# Designing a minibinder against peptide deformylase

The target was peptide deformylase from an unclassified Chloroflexota bacterium, possibly a single domain of it.

Target sequence: MAVLTIRTAPDPVLRRKTNRVTKIDTSIKKLIDDMIETMYAAKGVGLAANQVGVSLRLLVMGIPDDEQEGVVNEHIVINPEFVKMGEEATVEEGCLSIPGYRGTLKRAQWVKVKGLDREGKAVRYKAEGLMAQAFQHEIDHLDGILYIDRMKEQGTLETLTELKEGEPVEVAAAV

Starting binder: MSAENLAELREIARRIAPTAKDREEMRRLVYRELGRRGYLPFGHEMLLFQLIERFMRERAAAQ

Here is the predicted structure of the unmutated complex.
């Protein structure tokens, strides 16, 4: 297993529409394993293959289990496609490829996604909440779309904020 | 996120719960800890808020 280099804007690989995976061989399975380790090392919720410089339509996610405290479920989706979505709400996002920033935007609160699993078997997801948000974020990456593009489209780009390493809270107490 | 990340977020919440005086301070502490430890806000902040509120309720019940 290896931790791969996460590509950051304005790397052009982030802007290319990814190629569909046509054969799931040992190299794809190794890429999946490396992407999961990279996602963990970067403390991410999800990762798209083009974020590690590979222009393939493949994503991984690590999502906390709803019922089992302390358990995280791994999801691998090859050639993901949205089937349906709905119920917009405002969420906060950051992106491993735009380090040090966060912003707010609207996302669908549920999605239906289809694709292939690691073994090439058809899978379908009905995802809500965090998982729905992650699917939208990662599939956008696979289409060459960054969350800041969605913010611009929606008029929320002014909410983009730099995450600064914290000092003790300097409230007006110094006054 | 990994199970190790989730465990770390739980420990952050345990540290903040007895410290924050109000919701605004709690929010500032949450985002500061996320930034300091290299977490980008992507649901992590909501998980922390939920855990902090749970730990506050548990601490109050034990008093």
């Amino acid at each position: 297993m290896a931790v791969l280099t996460i590509r950051t804007a304005p790397d052009p690989v982030l802007r290319r529409k990814t190629n569909r995976v046509t054969k799931i061989d040992t190299s794809i399975k190794k890429l999946i394993d490396d992407m999961i380790e990279t996602m963990y090392a970067a403390k991410g919720v999800g990762l798209a293959a083009n974020q590690v410089g590979v222009s393939l339509r493949l994503l991984v996610m690590g999502i906390p289990d709803d019922e089992q405290e302390g358990v995280v479920n791994e999801h691998i989706v090859i050639n993901p496609e949205f089937v349906k979505m709905g119920e917009e709400a405002t969420v906060e996002e950051g992106c491993l490829s735009i380090p040090g920033y966060r912003g707010t935007l609207k996302r669908a609160q549920w999605v239906k996604v289809k694709g292939l699993d690691r073994e090439g078997k058809a899978v379908r997801y009905k995802a809500e909440g965090l998982m729905a948000q992650a699917f939208q974020h990662e599939i956008d990456h696979l289409d060459g779309i960054l969350y800041i593009d969605r913010m611009k489209e929606q008029g929320t780009l002014e909410t983009l904020t730099e995450l600064k390493e914290g000092e003790p809270v300097e409230v007006a107490a110094a006054v | 996120m990994s199970a190790e990340n989730l465990a770390e977020l739980r420990e952050i919440a345990r540290r903040i719960a007895p410290t924050a005086k109000d919701r605004e301070e709690m929010r500032r502490l949450v985002y500061r800890e996320l930034g300091r430890r290299g977490y980008l806000p992507f649901g992590h902040e909501m998980l922390l808020f939920q855990l902090i509120e749970r730990f506050m309720r548990e601490r109050a019940a034990a008093q």

Every structure and binding outcome described here comes from computational prediction rather than measurement.

## Mutant 1: R32N and F42W

In the prediction, R32N with F42W severely compromised binding, so the starting design remained the incumbent, the best design so far. The binder's Phe42 had nestled among target Val45, Glu93, Leu130, Gln133, Ala134 and His137, while its Arg32 lay against target Gly166. The mutant could not be placed reliably. Tryptophan may have been too bulky for that enclosed site, although the two changes were not separated.

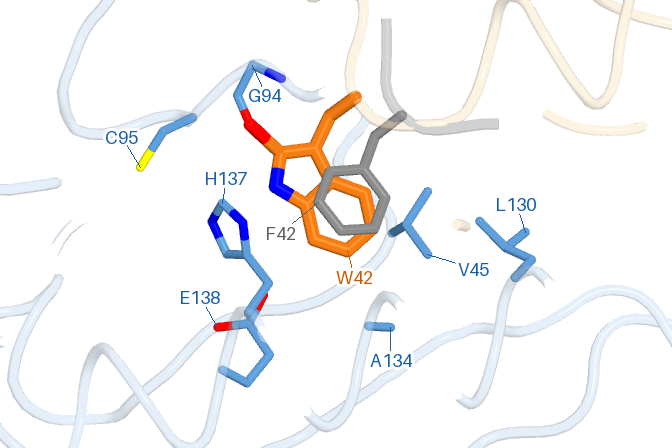
F42W near target Val45, Leu130 and His137, with the old side chain gray, the new one orange and target residues blue. Dashes in these pictures mark polar contacts in a single prediction; the text follows the consensus of the predictions, so the two can differ.

## Mutant 2: R32G, Y39F and P41F

Built into the incumbent, R32G, Y39F and P41F loosened predicted binding and were dropped. The binder's Pro41 had made a backbone hydrogen bond with target Gly94 and rested on Arg102 and Leu163. Phe41 instead lay against Gly94, Cys95 and Leu96, its backbone bonding to Arg102, and binder Leu40 lost its hold on Cys95 and Leu96. Binder Phe39 still touched target Lys43, but Gly32 had no stable partner. Despite new contacts elsewhere, replacing the rigid proline may have disturbed a well-fitted loop.

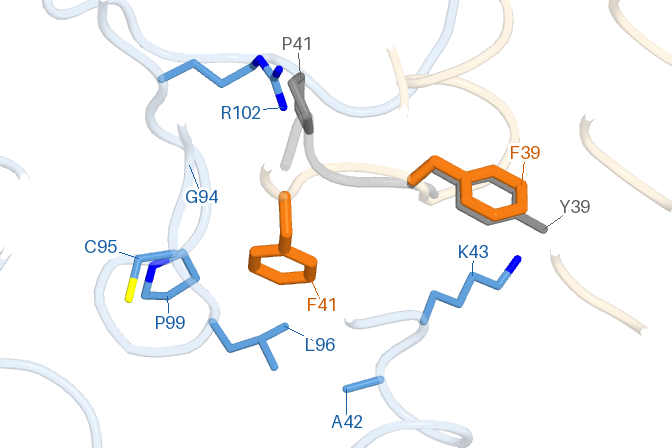
P41F and Y39F near target Lys43, Gly94, Cys95 and Leu96, with the old binder laid onto the new pose.

## Mutant 3: Y39F and G43D

Y39F with G43D was expected to weaken the complex greatly and was discarded. No dependable pose emerged. The binder's Tyr39 had leaned on target Lys43, and its Gly43 had grazed target Leu130. Since Phe39 had allowed a pose in mutant 2, suspicion fell on aspartate, which put a charge near a hydrophobic residue where there had been no side chain.

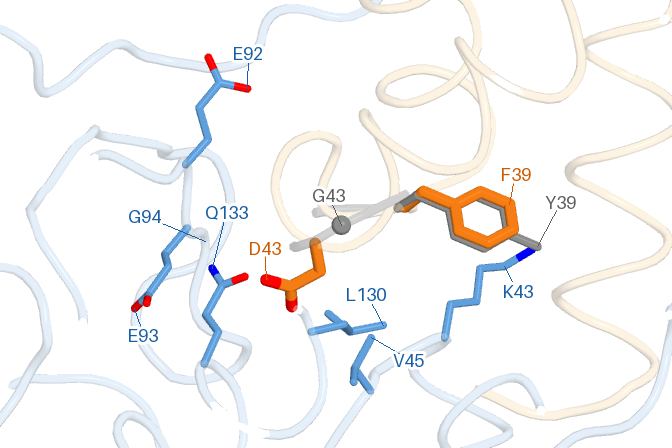
G43D and Y39F near target Lys43, Glu93 and Leu130, with the mutant laid onto the earlier pose.

## Mutant 4: Y39F and E45F

Modeled next were Y39F and E45F, which appeared to impair binding and were not kept. Binder Phe39 retained the contact with target Lys43. The binder's Glu45 had sat near the like-charged target Glu92, which Phe45 only brushed. Removing a likely repulsion should have helped, and the contacts did not explain the loss.

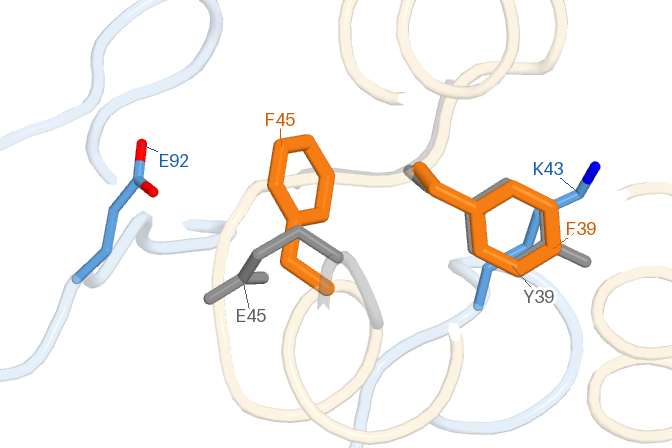
Y39F and E45F beside target Lys43 and Glu92.

## Mutant 5: F42S and H44Y

F42S with H44Y appeared to reduce binding in the model, so the incumbent stood. Binder Ser42 traded the phenylalanine's extensive packing for a hydrogen bond to the backbone of target Ala42. Binder Tyr44, like the histidine before it, only skimmed target Lys43. The binder shifted, losing the contacts of Met1 with target Gly62 and Pro64, and of Ser2 with target Tyr40. Serine was probably too small and polar to anchor it.

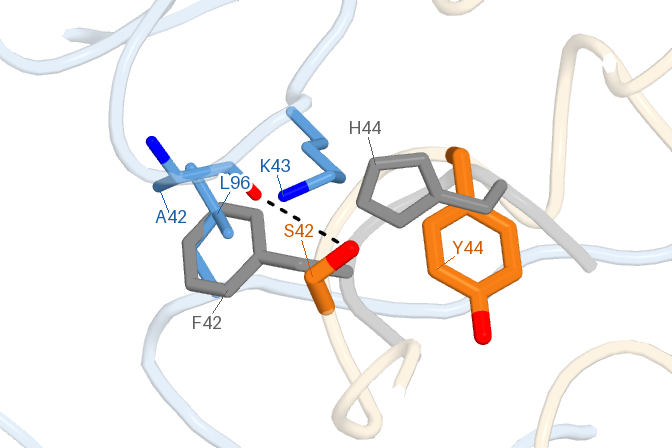
F42S and H44Y near target Ala42, Lys43 and Leu96, with the old binder laid onto the new pose.

## Mutant 6: Y31W and R36E

By the calculation, Y31W with R36E compromised binding, and both were set aside. The binder's Tyr31 had packed against target Glu92 and hydrogen-bonded to it. Trp31 spread over Glu92, Arg102 and Val169 but lost that bond, while binder Glu36 gave up the arginine's faint contact with target Glu165. The tyrosine hydroxyl may have been worth more than a larger ring.

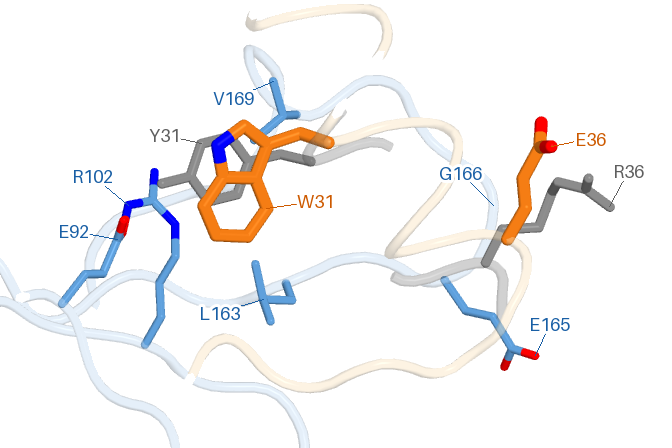
Y31W and R36E near target Glu92, Arg102, Glu165 and Val169.

## Mutant 7: R27K, R28E and R37K

Introducing R27K, R28E and R37K roughly preserved predicted binding, which did not displace the incumbent. Binder positions 27 and 28 had no lasting target contact before or after. Binder Lys37 kept the hydrogen bond that Arg37 had made to target Lys43. That bond used the binder's backbone, which probably explained why the swap was tolerated.

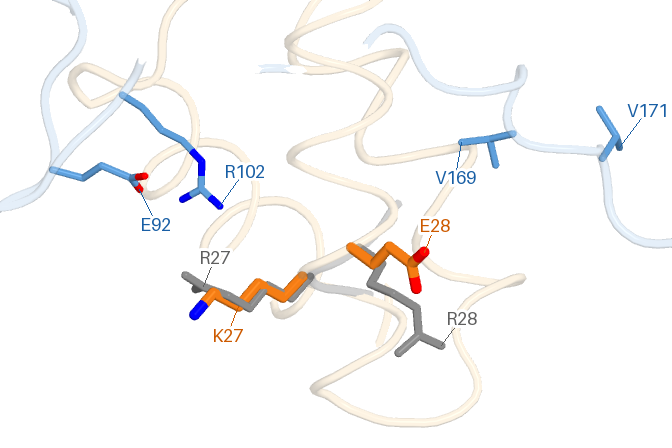
R27K and R28E with target Glu92, Arg102, Val169 and Val171.

## Mutant 8: R10H and F42K

R10H with F42K was expected to destabilize the complex badly and was rejected. The prediction found no trustworthy pose. The binder's Arg10 had formed a salt bridge with target Glu69, and Phe42 had filled the site beside target Val45 and Leu130. Burying a charged lysine there would be costly, making it the likelier cause.

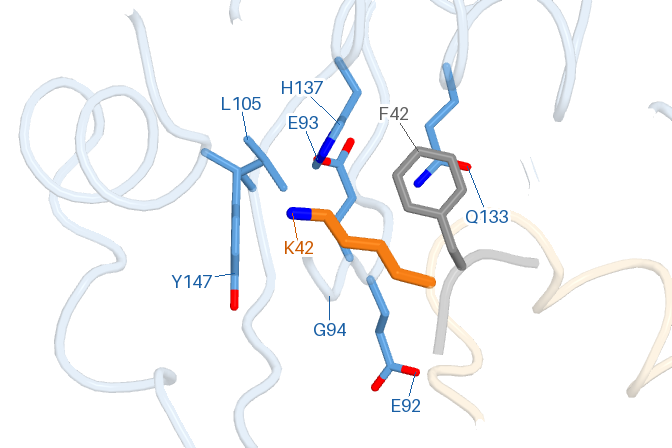
F42K near target Glu93, Gln133 and His137, with the mutant laid onto the earlier pose.

## Mutant 9: R28Y, E45D and R54Q

This model carried R28Y, E45D and R54Q, which appeared to impair binding sharply and went no further. Binder Tyr28 gained only glancing contact with target Gly166 and Glu167, and binder Asp45 remained near the like charge of target Glu92. Neutral Gln54 lost the salt bridge between binder Arg54 and target Glu69, a plausible but unisolated cause.

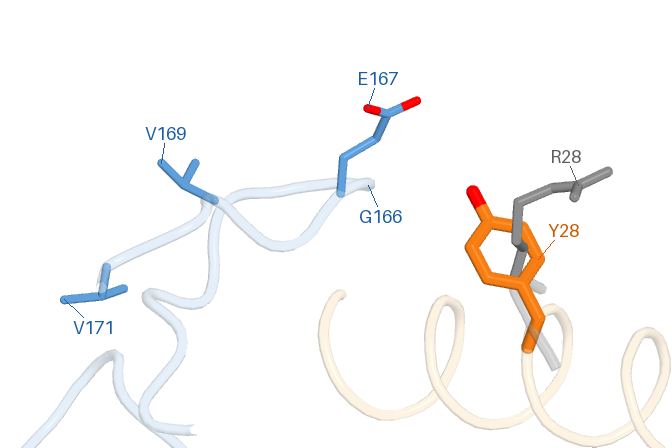
R28Y near target Gly166, Glu167, Val169 and Val171.

## Mutant 10: S2Q, R36Y and F42W

S2Q, R36Y and F42W appeared to cut predicted binding drastically and were abandoned. The binder's Ser2 had rested on target Tyr40, and Arg36 had scarcely reached target Glu165. As in mutant 1, a binder bearing Trp42 had no credible placement, reinforcing the inference that tryptophan overfilled the phenylalanine's site.

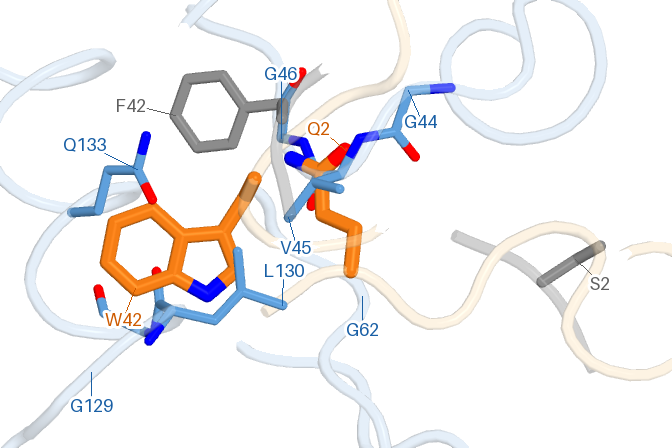
F42W and S2Q near target Gly44, Val45, Gly62 and Leu130, with the mutant laid onto the earlier pose.

## Mutant 11: R10Q and L40I

According to the prediction, R10Q with L40I boosted binding, and this mutant became the incumbent. The binder's Leu40 had touched target Cys95 and Leu96, and Ile40 reached Gly94 and Pro99 as well. Binder Gln10 lost the salt bridge with target Glu69, leaving only light contact there and with Gly70. Elsewhere, binder His44 gained a hydrogen bond to the backbone of target Lys43, while Tyr31 and Pro41 lost some packing. Isoleucine's branched shape may have suited this largely nonpolar loop better, though neither change was tested alone.

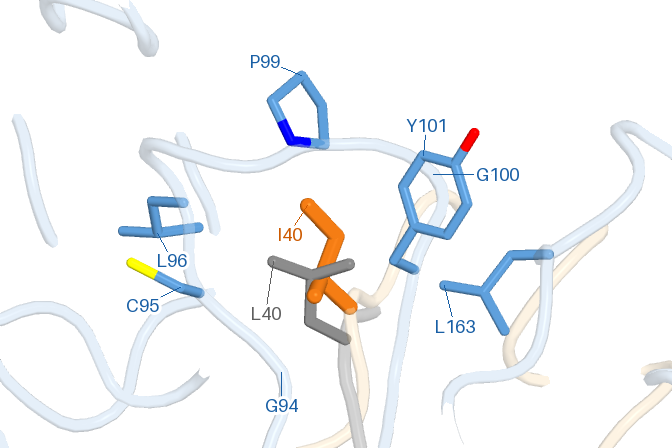
L40I against target Gly94, Cys95, Leu96 and Pro99.

## Mutant 12: Q10H, E24D and R32E

Added to the new incumbent, Q10H, E24D and R32E tightened predicted binding and were all carried forward. Where glutamine had hardly reached target Glu69, binder His10 packed against it and formed a hydrogen bond. Binder positions 24 and 32 had no persistent contact before or after, and Tyr31 regained its packing on target Glu92. Histidine offered the most direct explanation, though not an isolated one. Its success here also pointed to Lys42 as the trouble in mutant 8.

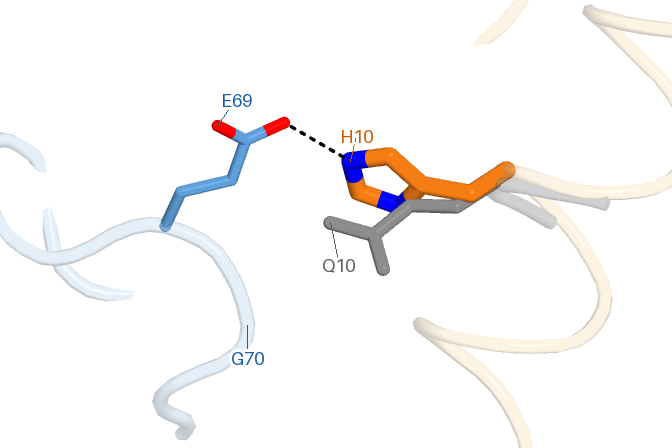
Q10H beside target Glu69 and Gly70.

## Mutant 13: L6A, E8K and Y39Q

L6A, E8K and Y39Q were expected to weaken the complex severely and were not adopted. No reliable pose was found. The binder's Leu6 had covered target Pro64, Gly70 and Val72, while Glu8 formed a salt bridge with target Lys43 and Tyr39 lay against it. The changes shrank a hydrophobic contact, reversed a favorable charge and removed a ring, and any could have mattered.

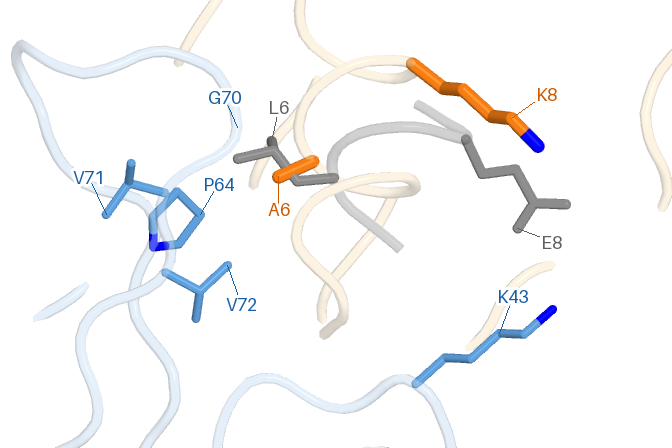
L6A and E8K near target Lys43, Pro64, Gly70 and Val72.

## Mutant 14: Y31V, R37A and G43H

Modeled together, Y31V, R37A and G43H appeared to damage binding heavily, leaving the incumbent in place. The binder's position became uncertain. Valine could not make the hydrogen bond from binder Tyr31 to target Glu92, whereas alanine could in principle keep Arg37's backbone bond to target Lys43. As in mutant 3, a side chain at binder position 43 may have crowded target Leu130.

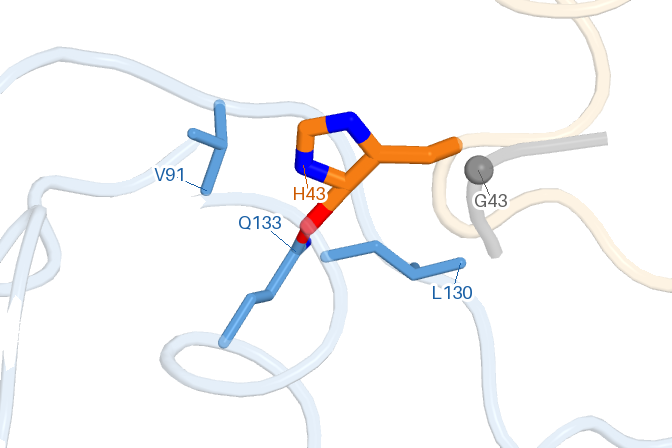
G43H near target Val91, Leu130 and Gln133.

## Mutant 15: Y39D and E45Y

Y39D with E45Y appeared to lower predicted binding steeply, and neither was retained. Binder Asp39 lost the tyrosine's contact with target Lys43, despite its complementary charge. Binder Tyr45 replaced the like-charge pairing with a hydrogen bond to target Glu92 and packed against Glu92, Glu93 and Arg102. These contacts belonged to a different pose, however, and may have come at the expense of the original fit.

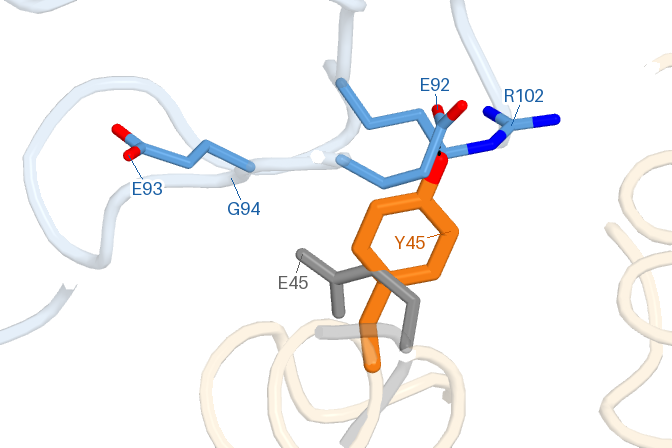
E45Y near target Glu92, Glu93 and Arg102, with the old binder laid onto the new pose.

## Mutant 16: L6E and I40R

In the calculation, L6E with I40R greatly compromised binding and was discarded. No convincing pose remained. The binder's Leu6 had sat on target Pro64, Gly70 and Val72, and Ile40 on the target loop around Cys95 and Leu96. Both changes put charges onto largely nonpolar surfaces, which probably repaid little of the cost of shedding water.

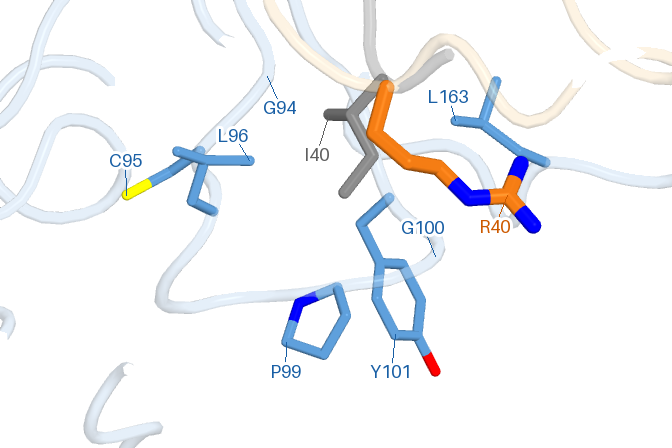
I40R near target Gly94, Cys95, Leu96 and Pro99.

## The resulting design

Mutant 12 was the best overall, with far better predicted binding than the start and a confidently modeled interface. It differed from the start by R10H, E24D, R32E and L40I.

Final binder: MSAENLAELHEIARRIAPTAKDRDEMRRLVYEELGRRGYIPFGHEMLLFQLIERFMRERAAAQ

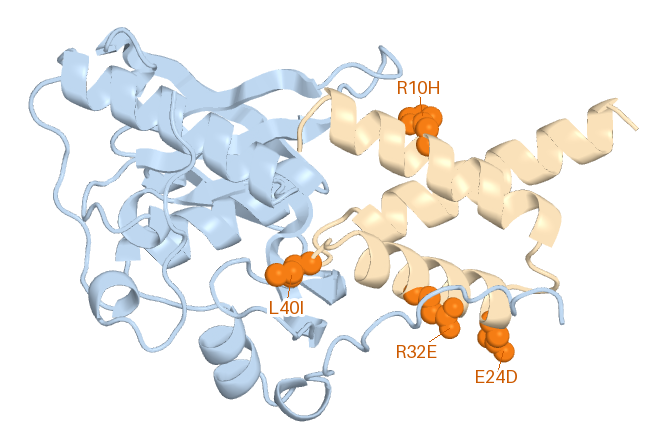
The whole final complex, with the target pale blue, the binder pale orange and side chains that differ from the start as orange spheres.

## What this target wants from a binder

Because changes always came in groups, these preferences are inferences. The predictions favored a binder loop with isoleucine at 40 against target Cys95, Leu96 and Pro99, proline at 41 bonded through its backbone to target Gly94, phenylalanine at 42 beside target Val45, Leu130 and His137, and glycine at 43.

Around that loop, they favored hydrophobic Leu6 on target Pro64 and Val72, acidic Glu8 and aromatic Tyr39 at target Lys43, Tyr31 as a hydrogen-bond donor to target Glu92, and His10 and basic Arg54 at target Glu69. Binder positions 24, 27, 28 and 32 appeared more forgiving.

The predictions argued against larger, smaller or charged replacements for binder Phe42, side chains at 43, and charges at 6 or 40. Even binder Glu45, awkwardly close to target Glu92, offered no easy gain: every mutant that replaced it was predicted to bind less well.